The target is a bacterial DUF1564 family protein.

Target sequence: MPSQKRETSYDYVCFSELLYEYDKPKETEKKIKRRLKYYELGDYDQDRVDTIRKLKNDLSEEIQKNSGSKYYLGSKEIYAALNDFDFDLLLKDFQLKYQRISKDDMSSILLIAIYTYYLR

Starting nanobody, numbered sequentially along the chain: QVQLQESGGGLVQPGGSLRLSCAASGFTFSSYIMSWVRQAPGEGREWVSSIFPDGDHKYYADSVKGRFTIARDNVKNTLYLLMDSLKSDDTAVYYCARQKRGTLDYDSWGQGTQVTVSS

Predicted structure:
């Protein structure tokens, strides 16, 4: 039976699980290992996961600044909107900070971070 | 050619419920973030809810949180919005929108379905 492997990646799987880690690192590690195996993405690499955890903390801190972020463009609406943030500049700067993460993965990670920390 | 077709709108009393559907064709539905966006008369567009391809990451505007539920069926290529406890402020045209991959922009929109909540 073919696996469900397709348009997901190691780093995205890690990030998506780490978003909801809270105080449960052992459960999160278990979920990451299960998904890495399911998608045939490779073995659990603690250094790689720790890098993604640092990225999550950096993005959480930056995006939750809201209008205090240098990436905030302002809203033309009375409601929060996706394009209130400068996606291109976020992508450029965070790719430079986290060069081991592919551009496609960083793009996916930034999207879910804006949803999670800004639009909620 | 990408097509998004909303249905299920109508007239309902406050406190009532509606179920919106959006039939998608012409693209790989299961690989896109899909959203509901609404527009009340004389106002700008308001983001309502989004759902990621995996179906587990769901997001809601504060104004609808706890009352609306977004869902997707990747086999039927259909997006849903289950709306409960409707208020007059929910009166709007509701649009299904596809998020352009790798961006914050919407690149395809449905024609919209009218929801009217009147006492």
């Amino acid at each position: 039976m073919p696996s469900q492997k397709r348009e997901t990646s190691y780093d995205y799987v890690c990030f998506s699980e780490l978003l909801y880690e809270y105080d449960k690192p052992k459960e999160t590690e278990k979920k990451i290992k299960r998904r890495l195996k399911y998608y045939e993405l490779g073995d659990y690499d603690q250094d790689r996961v720790d890098t993604i955890r640092k990225l999550k903390n950096d993005l959480s801190e930056e995006i939750q600044k809201n209008s205090g972020s240098k990436y905030y463009l302002g809203s033309k609406e009375i409601y929060a909107a996706l394009n209130d943030f400068d996606f291109d500049l976020l992508l450029k700067d965070f790719q430079l900070k986290y060069q081991r993460i592919s551009k496609d993965d960083m793009s996916s990670i930034l999207l879910i971070a804006i949803y999670t920390y800004y639009l909620r | 050619q990408v097509q998004l077709q909303e249905s299920g709108g109508g007239l309902v009393q406050p406190g009532g419920s509606l179920r919106l559907s959006c039939a998608a064709s012409g693209f790989t539905f299961s690989s896109y973030i899909m959203s509901w966006v609404r527009q009340a008369p004389g106002e700008g567009r308001e983001w309502v809810s989004s759902i990621f391809p995996d179906g587990d990451h769901k997001y809601y505007a504060d104004s609808v949180k706890g009352r609306f539920t977004i869902a997707r069926d990747n086999v039927k290529n259909t997006l849903y919005l289950l709306m409960d406890s409707l208020k007059s402020d929910d009166t709007a045209v509701y649009y299904c929108a596809r998020q352009k991959r790798g961006t914050l922009d919407y690149d395809s929109w449905g024609q919209g379905t009218q929801v009217t909540v009147s006492s």

All structures and binding outcomes here are computed predictions, not laboratory measurements.

## Round 1: G102Y

G102Y, in the binder's CDR3 loop, is predicted to be helpful and gives a new running best. Glycine has no side chain and only grazes target Phe87, Ser107 and Leu111, whereas tyrosine reaches out to rest against target Asp104 and Ser107. The likely benefit is that the ring covers surface that the loop had been approaching without really using.

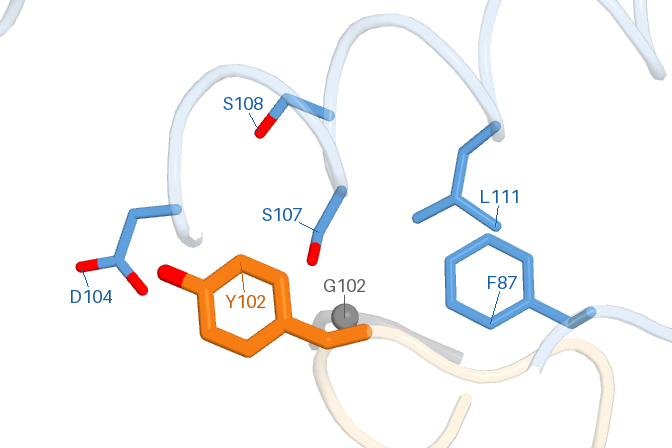
G102Y, with the old residue in gray, the new one in orange and target residues, including Phe87, Asp104 and Ser107, in blue. The close-ups each come from a single predicted structure, whose polar contacts are dashed; some don't hold up in repeat predictions, and the text doesn't count them.

## Round 2: L104W

Further along CDR3, L104W is predicted to be harmful, so leucine stays. Binder Leu104 sits in a largely hydrophobic patch formed by target Leu82, Asn83, Phe85, Phe87, Leu111 and Ile114. Tryptophan keeps most of these neighbors, reaches target Leu110 and hydrogen-bonds to the target backbone at Leu82 and Phe85. Binder His57 also picks up target Tyr20. These contacts do not explain the setback, and they show that a busier interface need not be a better one.

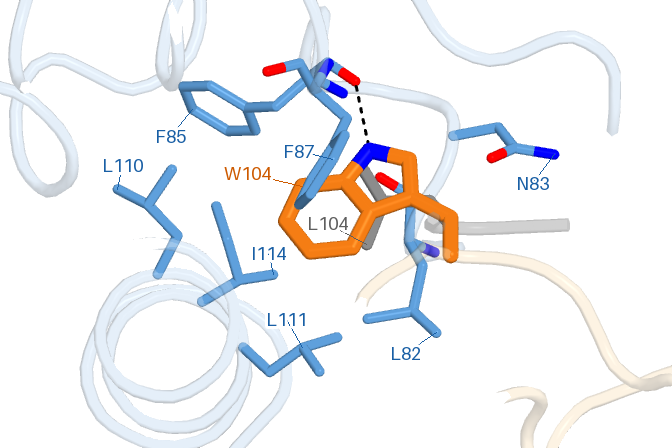
L104W among target residues including Leu82, Phe85, Phe87 and Leu110.

## Round 3: F52M

The CDR2 change F52M is predicted to be harmful and is dropped. In the running best, binder Phe52 lies against Leu111, Ile112 and Tyr115 on a target helix. With methionine, the binder cannot be placed reliably, so there are no new contacts to read. Both side chains are hydrophobic, which suggests that this surface prefers a broad, rigid ring to a thin, flexible chain.

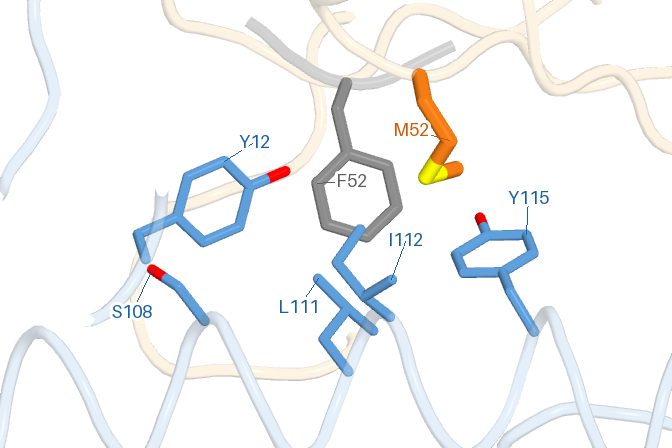
F52M beside target Tyr12, Ser108, Leu111, Ile112 and Tyr115.

## Round 4: S50Y

S50Y, also in CDR2, is predicted to be very harmful, and the running best stands. The small binder Ser50 touches target Tyr115 and forms a hydrogen bond with it. The tyrosine variant yields no trustworthy model of the complex. Tyrosine still offers a hydroxyl group, but at the end of a large ring, and there is probably too little room for that beside target Tyr115.

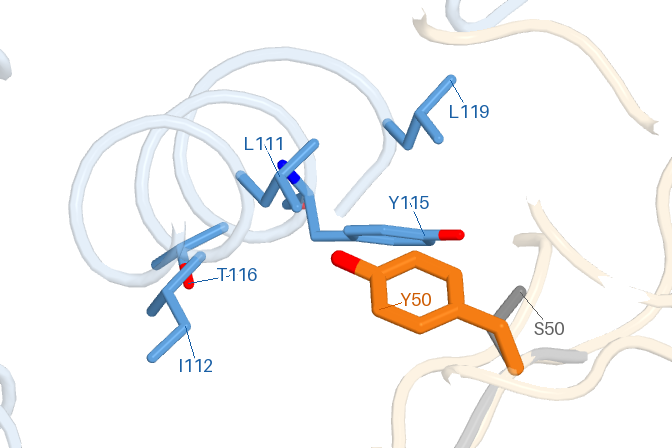
S50Y laid onto the earlier design's pose, near target Ile112, Tyr115, Thr116 and Leu119.

## Round 5: S50L

At the same position, S50L is predicted to be helpful and joins G102Y in the running best. Leucine gives up serine's hydrogen bond but stays in contact with target Tyr115, so a moderately sized nonpolar group seems to suit that ring better.

The rest of the interface adjusts, which may also contribute. Binder Tyr59 now meets target Leu119, binder Lys65 hydrogen-bonds to that residue's backbone, and binder Tyr102 reaches target Lys103. Meanwhile binder Glu46, Trp47 and Leu104 lose touch with target Tyr79, Tyr115 and Ile114, respectively.

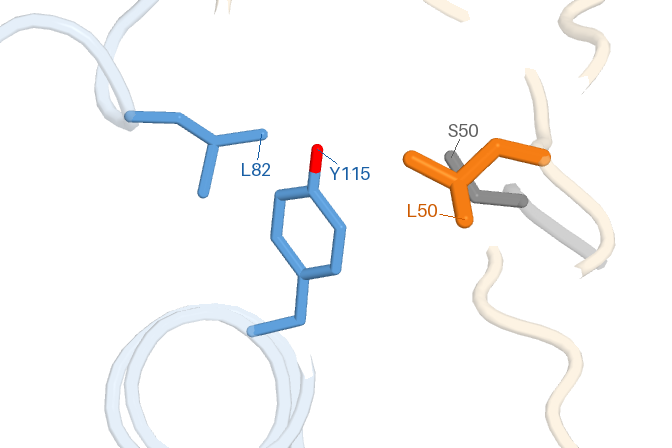
S50L next to target Leu82 and Tyr115.

## Round 6: Y102M

Y102M is predicted to be strongly harmful, so tyrosine is retained. In the running best, binder Tyr102 nestles among target Leu91, Lys103, Asp104 and Ser107 and hydrogen-bonds to the aspartate. Methionine leaves the binding arrangement uncertain. It has neither a flat ring nor a hydroxyl, and plausibly makes a poor partner for this partly charged patch.

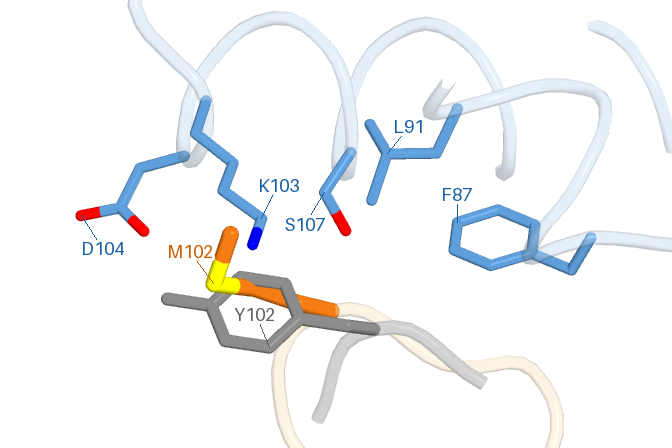
Y102M with target Leu91, Lys103, Asp104 and Ser107.

## Round 7: L104W

Tried again with S50L in place, L104W is predicted to be very harmful and is discarded. Binder Leu104 now contacts target Phe87, Leu111 and Tyr115. Tryptophan retains them and adds target Leu82, Asn83 and Ile114, so again the contacts offer no explanation. One possibility is that the bulky indole fits only at some cost to the loop's shape.

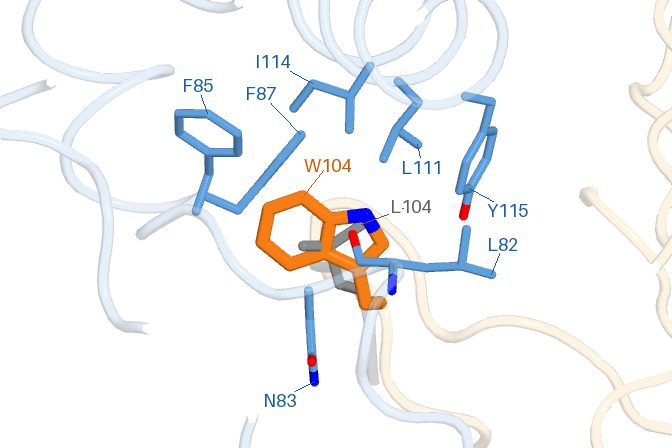
L104W surrounded by target residues including Leu82, Phe87, Leu111 and Tyr115.

## Round 8: T103I

The neighboring CDR3 change T103I is predicted to be severely harmful, and threonine remains. Binder Thr103 only brushes target Phe87 and Leu111, yet with isoleucine no dependable complex emerges. Such light contact cannot account for so large an effect. Threonine's small, polar side chain may matter more for the conformation of the loop than for touching the target.

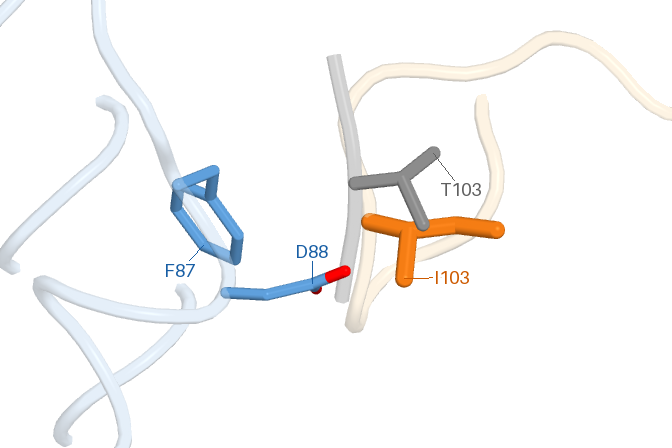
T103I near target Phe87 and Asp88.

## Round 9: L104I

L104I is predicted to be highly harmful, leaving the running best unchanged. Where leucine meets target Phe87, Leu111 and Tyr115, isoleucine meets target Leu82, Asn83 and Phe87. A salt bridge between binder Asp56 and target Arg6 also disappears. Isoleucine is the same size as leucine but branches closer to the backbone. Together with the tryptophan results, this suggests that the position depends on side-chain shape as well as hydrophobicity.

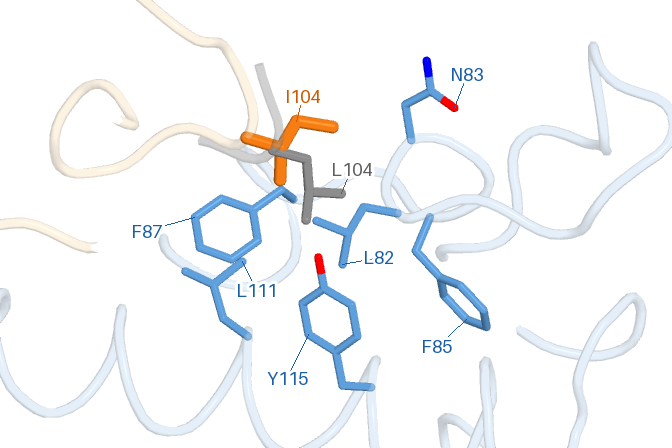
L104I with target Leu82, Asn83, Phe87, Leu111 and Tyr115.

## Round 10: L50V+F52W

The paired CDR2 change L50V+F52W is predicted to be helpful, and both substitutions enter the running best. Binder Val50 keeps leucine's contact with target Tyr115. Binder Trp52 keeps phenylalanine's contacts with target Leu111, Ile112 and Tyr115, extends to target Tyr12 and hydrogen-bonds to target Ser108.

Nearby, binder Trp47 trades target Leu119 for Tyr115, and binder His57 gains target Tyr12. Binder Asp56 loses its salt bridge to target Arg6, and binder Tyr59 sits less snugly against target Thr116. Tryptophan supplies a wider ring and a hydrogen-bond donor, and the smaller valine may make room for it, but neither change is tested alone, so the credit belongs to the pair.

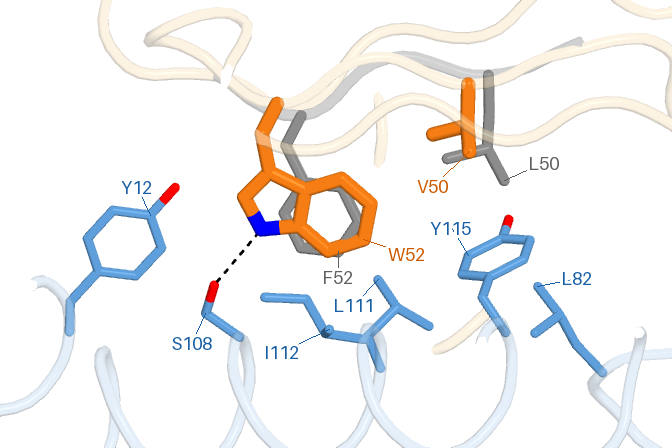
L50V+F52W facing target Tyr12, Ser108, Leu111, Ile112 and Tyr115.

## Round 11: T103Y

Back in CDR3, T103Y is predicted to be very harmful and is not kept. Threonine lightly touches target Phe87, while tyrosine finds no consistent partner and the binder shifts on the target. Binder Ser35 and Trp52 gain hydrogen bonds to target Tyr115 and Tyr12, respectively, and binder Trp47 reaches target Leu119. However, binder Asp54 loses its hydrogen bond and packing with target Tyr12, and binder His57 loses its hydrogen bond to target Ser16. As with isoleucine, a larger residue here seems to disturb how the whole binder sits.

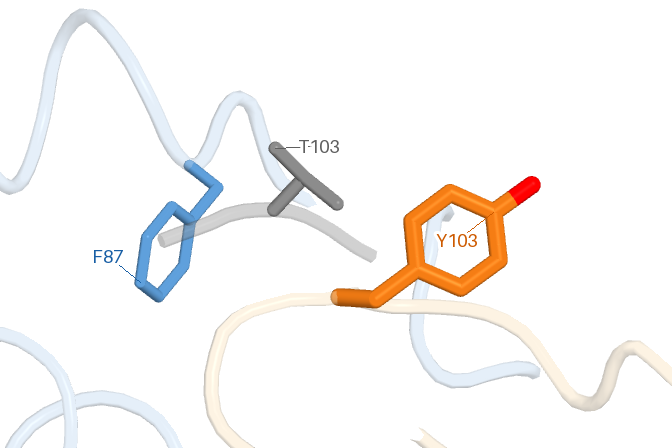
T103Y beside target Phe87.

## Round 12: D56W+Y59W

D56W+Y59W, in CDR2, is predicted to be strongly harmful, and neither change is adopted. In the running best, binder Asp56 forms a salt bridge with target Arg35, while binder Tyr59 leans on target Tyr115 and hydrogen-bonds to target Thr116. The double variant has no reliable placement. Lost charge pairing, a lost hydroxyl or added bulk could each be responsible, and the two changes cannot be judged separately.

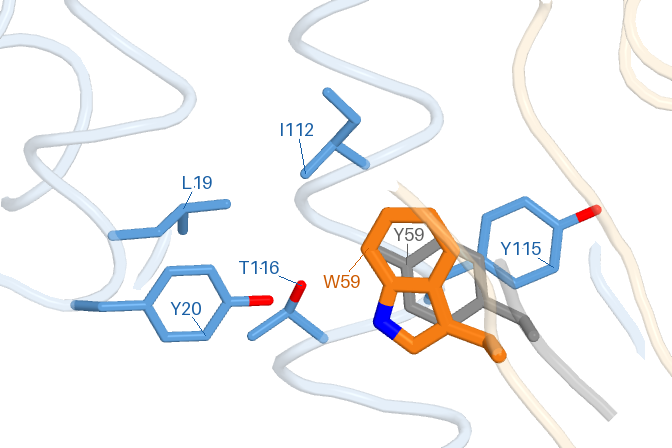
The Y59W part of the change, with target Leu19, Tyr20, Tyr115 and Thr116.

## Round 13: Y102Q

Y102Q is predicted to be highly harmful, so the running best holds. Binder Tyr102 lies against target Lys103 and Asp104 and hydrogen-bonds to the latter. Glutamine preserves that bond but rests against target Ser107 instead. Binder Tyr59 also exchanges its hold on target Tyr115 and Thr116 for contact with Ile112, while binder Trp47 gains target Leu119 and binder His57 hydrogen-bonds to target Tyr12. Apparently a hydrogen bond from position 102 is not enough without the ring.

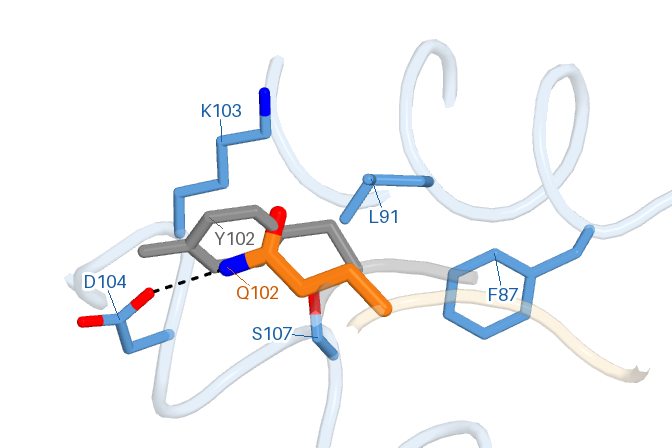
Y102Q near target Lys103, Asp104 and Ser107.

## Round 14: Y102R

Y102R, which puts a positive charge at this position, is predicted to be very harmful and is set aside. Arginine replaces tyrosine's hydrogen bond to target Asp104 with a salt bridge and touches target Ser107, but it also comes close to the positively charged target Lys103.

The binder moves, and its Arg45 pairs with target Glu77, its Trp47 meets target Leu119 and its Asp62 meets target Arg120. Binder Asp56 and His57 lose target Arg35 and Ile112, respectively. Charge repulsion may offset the salt bridge at position 102, although methionine and glutamine suggest that losing tyrosine is costly in itself.

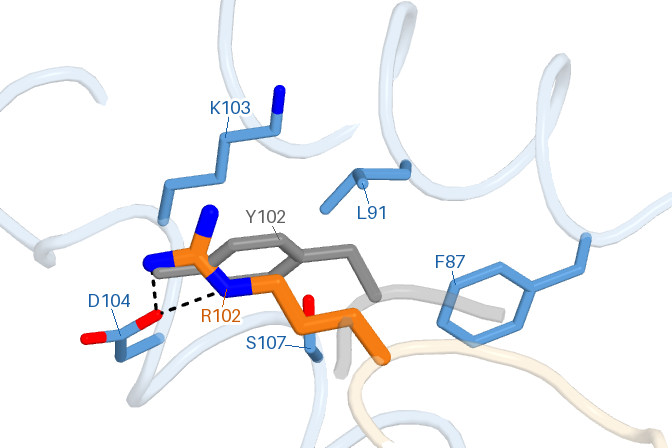
Y102R alongside target Leu91, Lys103, Asp104 and Ser107.

## Round 15: W52V

In CDR2, W52V is predicted to be severely harmful, and tryptophan stays. Binder Trp52 spans target Tyr12, Leu111, Ile112 and Tyr115 and hydrogen-bonds to target Ser108. With valine, the modelled complex is too uncertain to interpret. Valine's side chain cannot form that bond and is probably too short to cover the surface. Like the methionine result, this points to a need for a large aromatic residue.

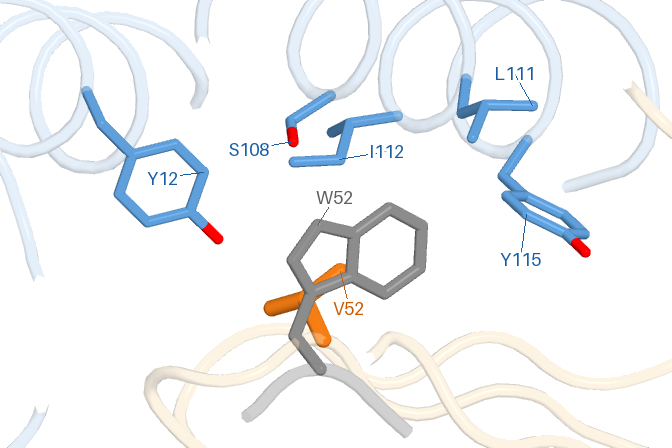
W52V opposite target Tyr12, Ser108, Leu111, Ile112 and Tyr115.

## Round 16: Q99I+Y102F

The CDR3 pair Q99I+Y102F is predicted to be strongly harmful and is not carried forward. In the running best, binder Gln99 only skims target Leu111, while binder Tyr102 contacts target Lys103 and hydrogen-bonds to target Asp104. The variant settles into no convincing arrangement. Phenylalanine lacks the hydroxyl for that bond, which is a tempting explanation, but isoleucine at the base of the loop could equally be the cause.

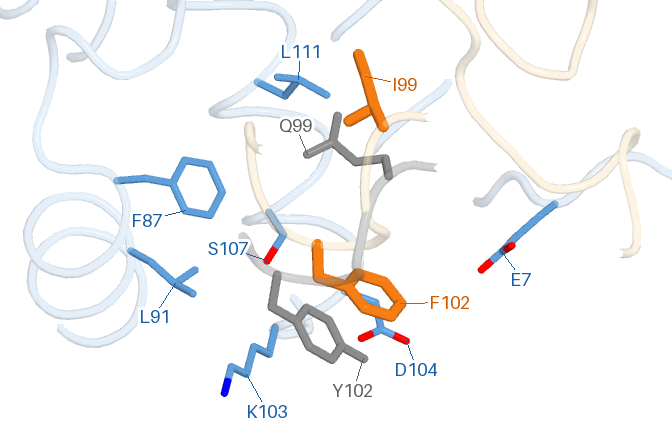
Q99I+Y102F with target Phe87, Lys103, Asp104 and Leu111.

## The final design and what the target favors

The best design overall comes from round 10. It carries S50V+F52W+G102Y relative to the start, is predicted to bind far better, and has a confidently modelled interface.

Final sequence: QVQLQESGGGLVQPGGSLRLSCAASGFTFSSYIMSWVRQAPGEGREWVSVIWPDGDHKYYADSVKGRFTIARDNVKNTLYLLMDSLKSDDTAVYYCARQKRYTLDYDSWGQGTQVTVSS

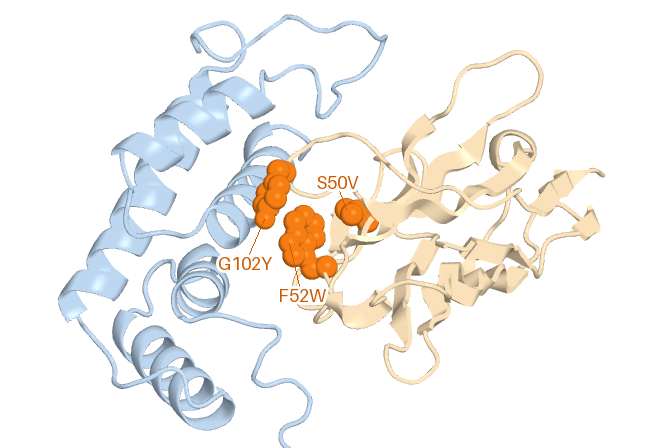
The whole final complex, with the target in pale blue, the binder in pale orange and the side chains that differ from the start as orange spheres.

The predictions favor a binder that covers the target's helical surface at Leu111, Ile112 and Tyr115. That calls for a large aromatic residue at binder position 52 and a modest aliphatic one at 50, with tryptophan and valine the best combination tried. Binder Trp47 and Tyr59 also contact target Tyr115. Polar interactions border this core in the final model: binder Asp54 and Asp56 pair with target Arg35, and binder Asp54, His57 and Tyr59 hydrogen-bond to target Tyr12, Ser16 and Thr116, respectively.

In CDR3, the predictions favor tyrosine at 102, offering a ring and a hydroxyl to the patch at target Lys103 and Asp104, and leucine at 104, against target Leu82, Asn83 and Phe87. They also favor keeping binder Thr103, despite its scant contact.

On the binder, they argue against tyrosine at 50, nonaromatic residues at 52 or 102, larger residues at 103, and tryptophan or isoleucine at 104, as well as the pairs D56W+Y59W and Q99I+Y102F. Against this target, a well-fitting shape appears to matter more than extra bulk or additional contacts.